The target is a bacterial DUF5069 domain-containing protein.

Target sequence: MAYPRSPRDQERDMYYFPRMTDKIRLHLKGELDEDYLEQFGNGFDGRCCAFLKVDHADVIAQVKAGKSDTEVLTWCFESGHSATEDDILMFNAFMSKRGWRDDTSDYIAEIKARNNISDRDDIQTFFDLIEADEERI

Starting minibinder: SDEDDIAELREMLDEVEYLLRRLEAMARDGRDDALLARLAERAQRAYARYQAFMENRPFGPDAEYIYWLAIIIRRIFRRMQERYEELTGAQ

Structure prediction before any mutation:
């Protein structure tokens, strides 16, 4: 089974973006697993697009046009949010820590209990849940 | 609201967990055709409810959790299908 790229992969120091474009590329090839179709363009994809101030559909169009991740992200900066280094730092912190000491921490605990992994101290965030589910940790 | 959506997903999750437990018990303890038929009907209704709930739905700030509940539910449906096939294909 081919998993999408890790949410911790970076393009130009921005977490998650390579995962979003990888899901788009897999989808365009008909290779995106059914488990990912409902969240496609939603959840963290949606947060990434909201930060960049672009529509997910337009990101798909850039990928369809044959652009690399660097080129797609450049387009996002030019057409949407010209993010500063500090903007990216704050985005990275929010994304990578979602679930840890925040309003969703109890949800993480519930998910771990339902999956019988409450003893996994290395799983504290939604990024960690993704890594564990996709067998990178 | 996300609260209403989470509550609905939790109800669906409780239902599919119950159905899976009943199918697993039947696989261990012996097939009951009348019960199997009733469980299959409930599973079909639960699946239809789940599909309608998830279709074309923007979710708010709790979307990450909502989609994780959905993943769990979908995986339970796959396990239910497996148990059902074992029960109906075992001779």
């Amino acid at each position: 089974m081919a998993y999408p790229r890790s949410p911790r992969d970076q393009e130009r120091d921005m977490y998650y973006f390579p995962r979003m474009t990888d899901k788009i590329r897999l989808h365009l090839k008909g290779e995106l697993d059914e488990d990912y179709l409902e969240q496609f363009g939603n959840g963290f994809d949606g947060r990434c697009c909201a930060f960049l101030k672009v529509d997910h559909a337009d990101v798909i169009a850039q990928v369809k046009a044959g652009k690399s991740d660097t080129e797609v992200l450049t387009w996002c900066f030019e057409s949407g949010h010209s993010a500063t280094e500090d903007d990216i730092l704050m985005f990275n912190a929010f994304m990578s820590k979602r679930g840890w000491r925040d309003d969703t921490s109890d949800y993480i605990a519930e998910i771990k209990a339902r999956n019988n992994i409450s003893d996994r101290d290395d799983i504290q965030t939604f990024f960690d849940l993704i890594e564990a589910d996709e067998e990178r940790i | 609201s996300d609260e209403d959506d989470i509550a609905e997903l939790r109800e669906m999750l409780d239902e599919v967990e119950y159905l899976l437990r009943r199918l697993e018990a039947m696989a261990r303890d012996g097939r009951d055709d009348a019960l199997l038929a009733r469980l299959a009907e409930r599973a079909q209704r639960a699946y239809a409810r789940y599909q309608a709930f998830m279709e074309n739905r923007p979710f708010g700030p709790d979307a990450e959790y909502i989609y994780w509940l959905a993943i769990i539910i979908r995986r339970i449906f796959r396990r239910m299908q497996e148990r059902y096939e074992e029960l109906t294909g075992a001779q």

Every structure and binding outcome here is a computed prediction, with no experiment behind it.

## Mutant 1

Problem: The starting binder is our reference. Its Glu17 forms a salt bridge with the target's Arg114, which its Ile72 also touches. True or false: E17Q+I72F is predicted to bind less tightly.

Solution: False; predicted binding is roughly equal. Gln17 only grazes Arg114, while Phe72 reaches target Ile111, Arg114 and Asn115. Extra packing may offset the lost bridge. Only improvements are carried forward, so the reference stands.

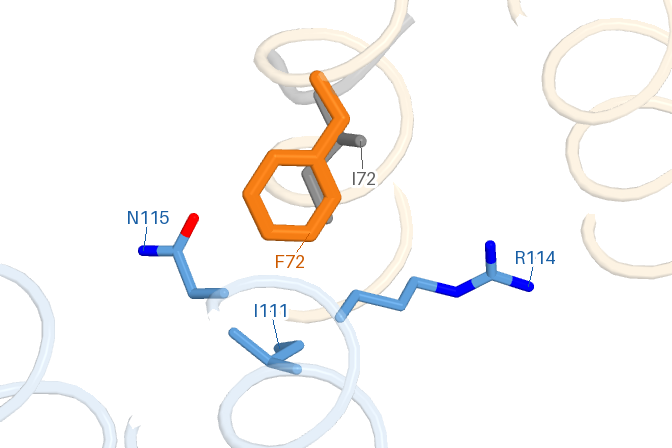
I72F beside target Ile111, Arg114 and Asn115, with the old side chain gray, the new orange and the target blue. Dashes in these pictures mark polar contacts in a single prediction; the text counts only contacts that most of the models share.

## Mutant 2

Problem: Binder Ile6 rests on target Tyr107; binder Glu64 lies against target Phe44 and Phe126 and pairs with Arg47. Would you expect I6A+E64R to loosen the modelled hold?

Solution: Yes, it loosens. Ala6 makes no lasting contact, and Arg64 sits near the target's Arg47 and Arg98. Lost packing, charge repulsion or both could be responsible.

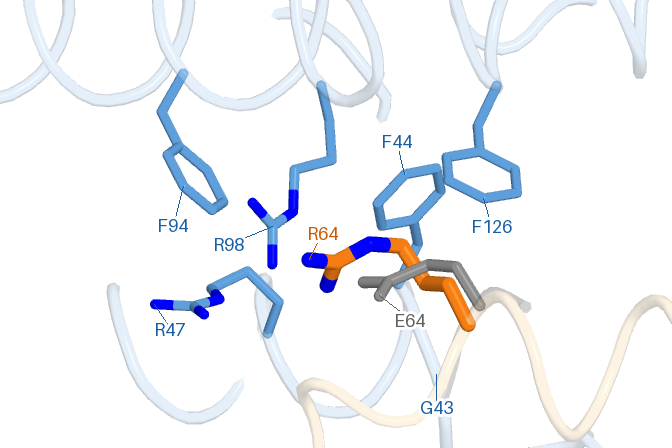
E64R among target Phe44, Arg47, Arg98 and Phe126.

## Mutant 3

Problem: Binder Arg10 forms a salt bridge with target Glu110. Does R10K improve predicted binding?

Solution: No, it stays about the same. Lys10 keeps the bridge, suggesting that either positive side chain serves.

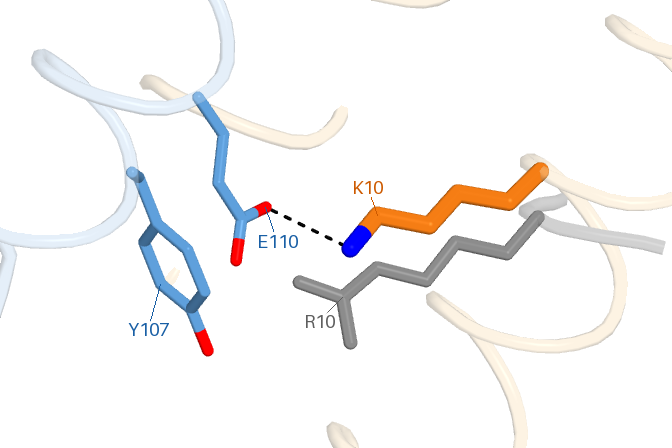
R10K near target Tyr107 and Glu110.

## Mutant 4

Problem: Binder Tyr67 covers target Glu38, Gln39, Asn42 and Gly43; binder Trp68 meets target Ile111, Phe126, Leu129, Ile130 and Asp133. Does Y67H+W68G strengthen, weaken or preserve binding, by your best estimate?

Solution: It weakens predicted binding greatly. No reliable bound arrangement emerges, so new contacts cannot be read. Glycine removes a large hydrophobic side chain and tends to destabilize helices, but the histidine may also contribute.

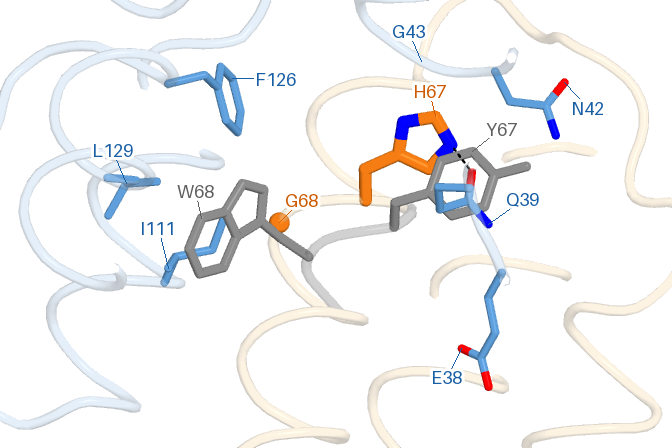
Y67H+W68G with target Glu38, Gln39, Ile111, Phe126 and Leu129.

## Mutant 5

Problem: The backbone of binder Pro61 hydrogen-bonds to target Arg47 and Arg98; binder Arg75 bridges target Asp35 and Asp133. With P61Q+R75I, would predicted binding get stronger?

Solution: No, it would weaken. Gln61 keeps only the Arg47 bond, and Ile75 has no stable partner. A looser loop or the missing charge between two aspartates could explain it.

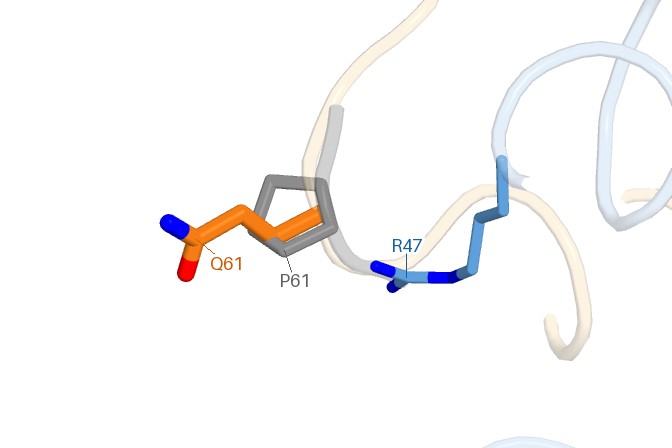
P61Q beside target Arg47.

## Mutant 6

Problem: Binder Tyr67 lies across target Glu38, Gln39, Asn42 and Gly43, while binder Ile71 just brushes target Asp35 and Gln39. If Y67A+I71Y were made, would predicted binding suffer?

Solution: No, it would improve, and this mutant becomes the reference. Ala67 makes little contact, but Tyr71 settles against target Asp35, Tyr36, Gln39 and Asp133, hydrogen-bonding to the last. A ring with a hydroxyl suits this polar patch, and alanine one turn away may make room for it. Neither edit is tested alone.

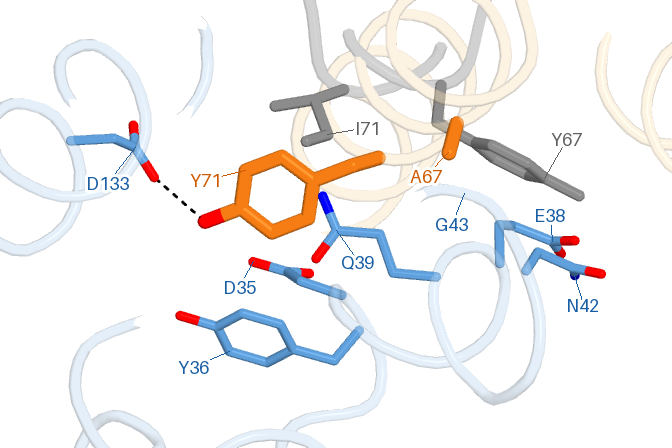
Y67A+I71Y with target Asp35, Tyr36, Glu38, Gln39 and Asp133.

## Mutant 7

Problem: Binder Pro61 offers its backbone to target Arg47 and Arg98, and binder Ala70 touches target Glu38. True or false: P61E+A70R is predicted to bind less tightly than the reference.

Solution: False; the two are predicted to bind about equally. The Glu61 backbone bonds to target Asn42 instead, and Arg70 forms a salt bridge with Glu38, while binder Met54 loses Glu38. Gains and losses appear to cancel, and neither edit is kept.

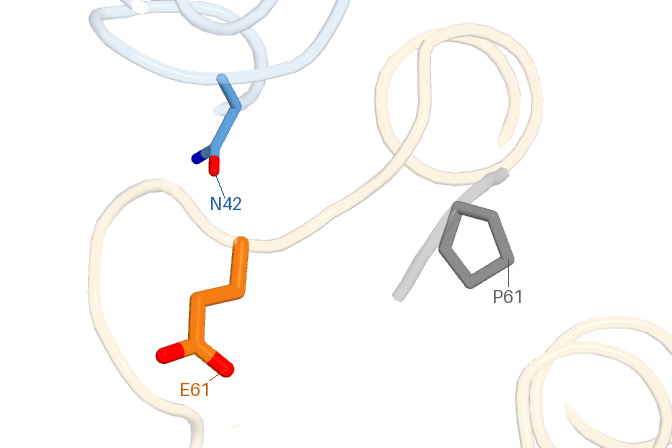
P61E near target Asn42, with the old binder superimposed on the new pose.

## Mutant 8

Problem: Binder Tyr65 nestles against target Tyr107, Ile111 and Phe126 and hydrogen-bonds to Glu110. Binder Arg74 touches target Glu34, Asp35 and Leu37 and pairs with Glu38. Would you expect Y65H+R74L to loosen the modelled hold?

Solution: Yes, severely. His65 retains only Tyr107 and Phe126; Leu74 touches Asp35 and Glu38 but cannot form a salt bridge. A smaller ring in a hydrophobic site and a greasy residue among acids are both plausible causes.

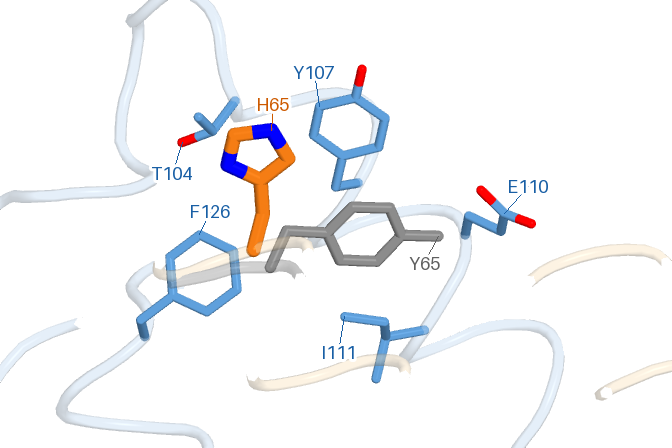
Y65H with target Tyr107, Glu110, Ile111 and Phe126.

## Mutant 9

Problem: Binder Ala63 skims target Gly43 and Arg47, and binder Arg78 pairs with target Asp35. Does A63V+R78Q improve predicted binding?

Solution: No, it is far worse. The binder shifts: Val63 meets target Phe126, Gln78 finds no lasting partner, and binder Tyr50 and Met54 leave target Glu38. Added bulk may displace the helix, or the lost bridge may release it.

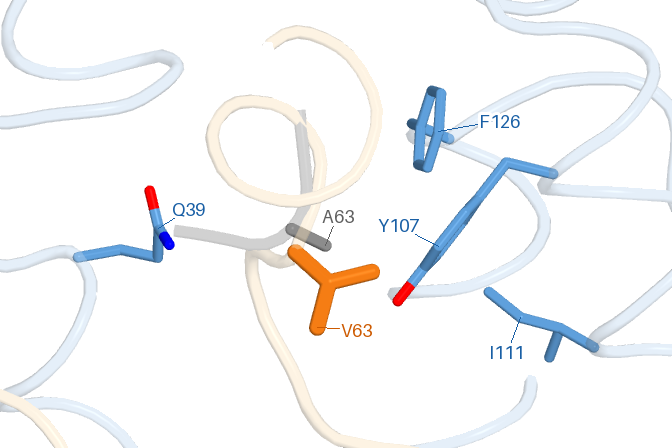
A63V with target Gln39, Tyr107, Ile111 and Phe126, the old binder superimposed on the new pose.

## Mutant 10

Problem: Binder Trp68 spans target Ile111, Leu129, Ile130 and Asp133. What is your best estimate: does W68M strengthen, weaken or preserve binding?

Solution: It weakens binding sharply, by this prediction. Met68 holds only Ile111. This lone edit suggests that hydrophobicity is not enough: the site seems to need tryptophan's broad ring, which also fits the result with glycine.

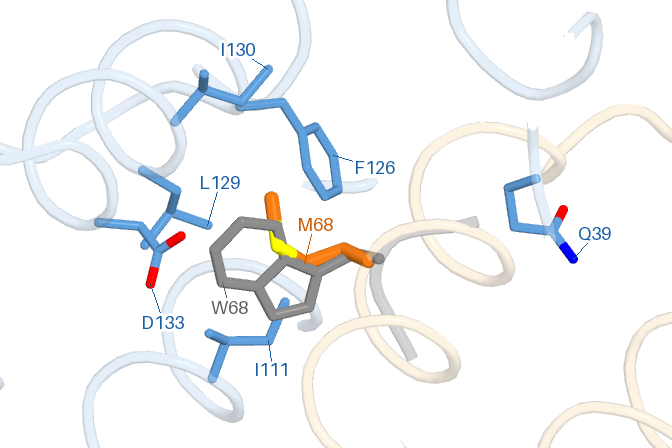
W68M facing target Ile111, Leu129, Ile130 and Asp133.

## Mutant 11

Problem: Binder Glu64 now bridges target Arg47 and Arg98 while touching Phe44 and Phe126. Binder Tyr65 contacts target Tyr107, Glu110, Ile111 and Phe126. If the binder carried E64D+Y65V, would predicted binding get stronger?

Solution: No, it would weaken greatly. Asp64 keeps both bridges but loses Phe126; Val65 gains target Thr104 but loses Ile111 and the Glu110 hydrogen bond. Charge is conserved, so shorter reach at either position is a likely cause.

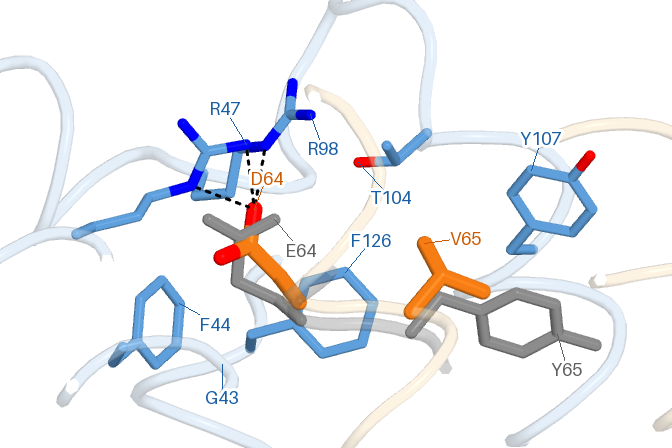
E64D+Y65V with target Phe44, Arg47, Arg98, Thr104, Tyr107 and Phe126.

## Mutant 12

Problem: Binder Glu64 sits among the target's Phe44, Phe126, Arg47 and Arg98. If E64L were made, would predicted binding suffer?

Solution: Yes, heavily. Leu64 still touches both phenylalanines, but the salt bridges vanish, as do the backbone bonds from binder Pro61 to those arginines. Taken with the arginine and aspartate mutants, this suggests the site wants negative charge, perhaps at glutamate's length.

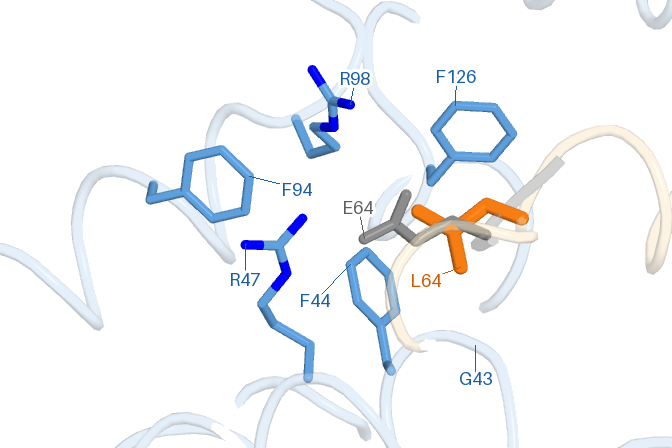
E64L among target Phe44, Arg47, Arg98 and Phe126.

## Mutant 13

Problem: Phe59, in a binder loop, has no consistent contact with the target. True or false: F59M is predicted to bind less tightly than the reference.

Solution: False; it is predicted to bind more tightly and becomes the reference. Met59 lies against target Gly46. Glycine leaves its backbone exposed, and flexible methionine may settle there more readily than a rigid ring.

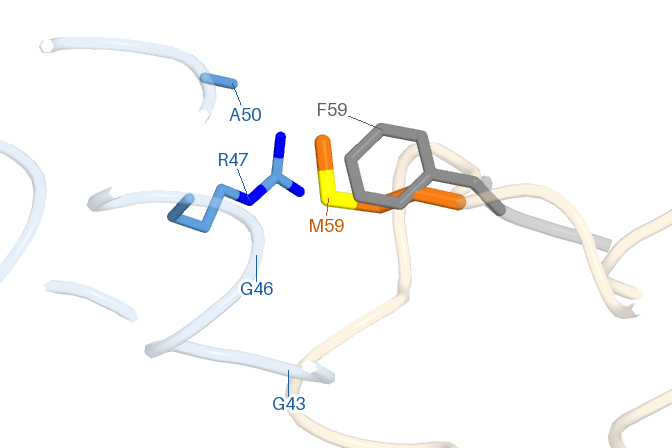
F59M near target Gly43, Gly46, Arg47 and Ala50.

## Mutant 14

Problem: Binder Asp4 stays clear of the target; binder Asp62 touches target Tyr107 and sits near the like-charged Asp103. Would you expect D4E+D62K to loosen the modelled hold?

Solution: No, the hold is essentially unchanged, so the reference stays. Glu4 remains uninvolved, while Lys62 forms a salt bridge with Asp103 and touches Thr104 and Tyr107. Binder Glu64 loses target Phe126, which may offset the better charge match.

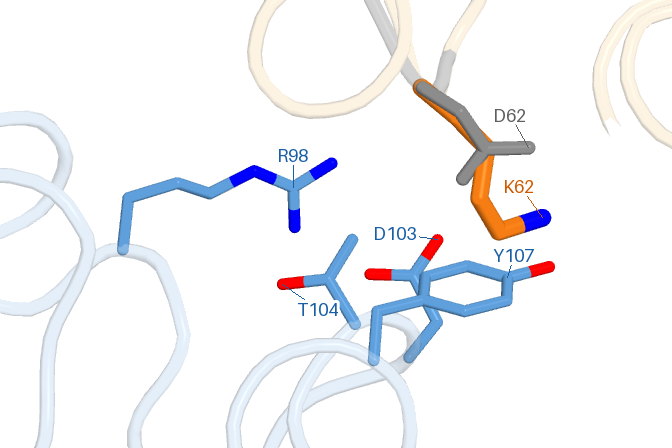
D62K with target Asp103, Thr104 and Tyr107.

## Mutant 15

Problem: Binder Tyr65 leans on target Tyr107, Ile111 and Phe126, and binder Ile76 has no regular target partner. Does Y65V+I76F improve predicted binding?

Solution: No, it falls steeply. Val65 again trades Ile111 for Thr104, Phe76 only brushes target Arg114, and binder Met59 leaves target Gly46. Every replacement of Tyr65 so far loses Ile111, making that a suspect, though each comes with a second edit.

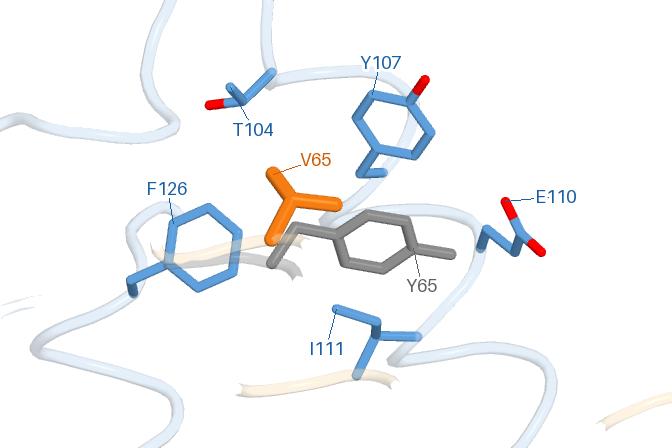
Y65V with target Thr104, Tyr107, Ile111 and Phe126.

## Mutant 16

Problem: Binder Leu13 rests against target Arg114. By your best estimate, does L13A strengthen, weaken or preserve binding?

Solution: It weakens predicted binding. Ala13 scarcely reaches Arg114, and binder Tyr65 loses target Phe126. Arginine has a long hydrocarbon stem, which leucine probably covers better than alanine can.

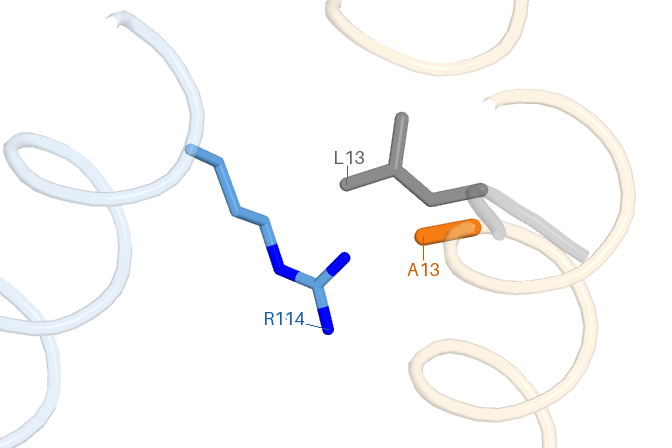
L13A beside target Arg114.

## Mutant 17

Problem: Binder Ile76 makes no sustained contact with the target. If the binder carried I76F alone, would predicted binding get stronger?

Solution: No, it would stay about the same, and the edit is not kept. Phe76 also remains out of contact. This points to Y65V as the main cause of the large loss in mutant 15.

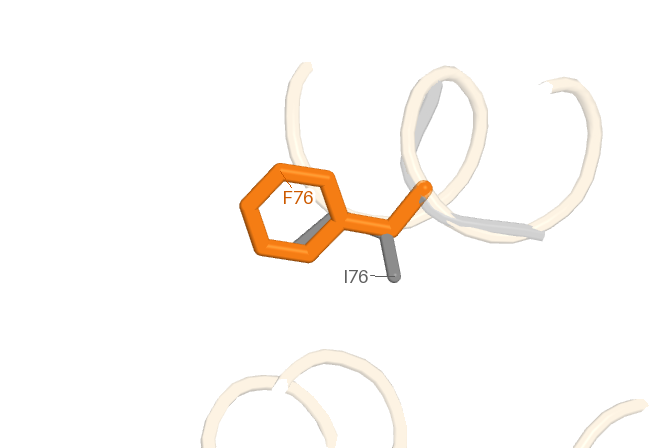
I76F, with no target residue close enough to draw.

## What the target asks of a binder

The best design is mutant 13, which carries F59M+Y67A+I71Y and is predicted to bind better than the starting binder, with a confidently modelled interface.

Final sequence: SDEDDIAELREMLDEVEYLLRRLEAMARDGRDDALLARLAERAQRAYARYQAFMENRPMGPDAEYIAWLAYIIRRIFRRMQERYEELTGAQ

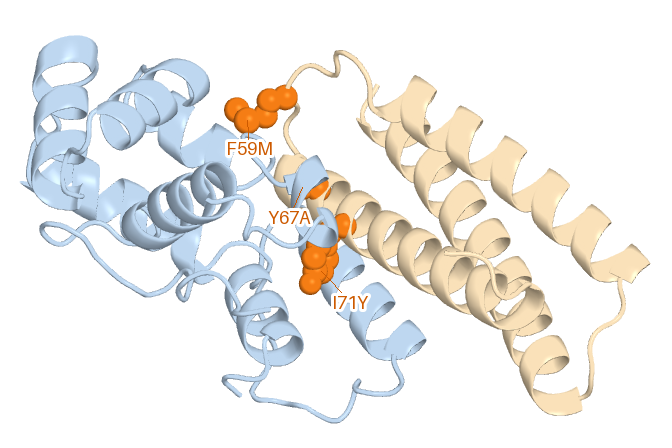
The final complex, with the target pale blue, the binder pale orange and the changed side chains as orange spheres.

The predictions favor an interface centered on the binder's third helix: Glu64 pairing with target Arg47 and Arg98, Tyr65 against target Tyr107, Ile111 and Phe126, and Trp68 across target Ile111, Leu129 and Ile130. They also favor binder Tyr71, together with Ala67, for reaching target Tyr36 and Asp133. Binder Arg74, Arg75 and Arg78 complement the target's acidic Asp35, Glu38 and Asp133, though each is replaced only alongside another edit.

Around this core, the models prefer binder Met59 on target Gly46 and binder Leu13 on target Arg114, and accept arginine or lysine at binder position 10. They argue against shrinking binder positions 13, 65 or 68, removing the negative charge at 64 and, less certainly, neutralizing the arginines that face the acidic patch. An added salt bridge does not by itself ensure better predicted binding.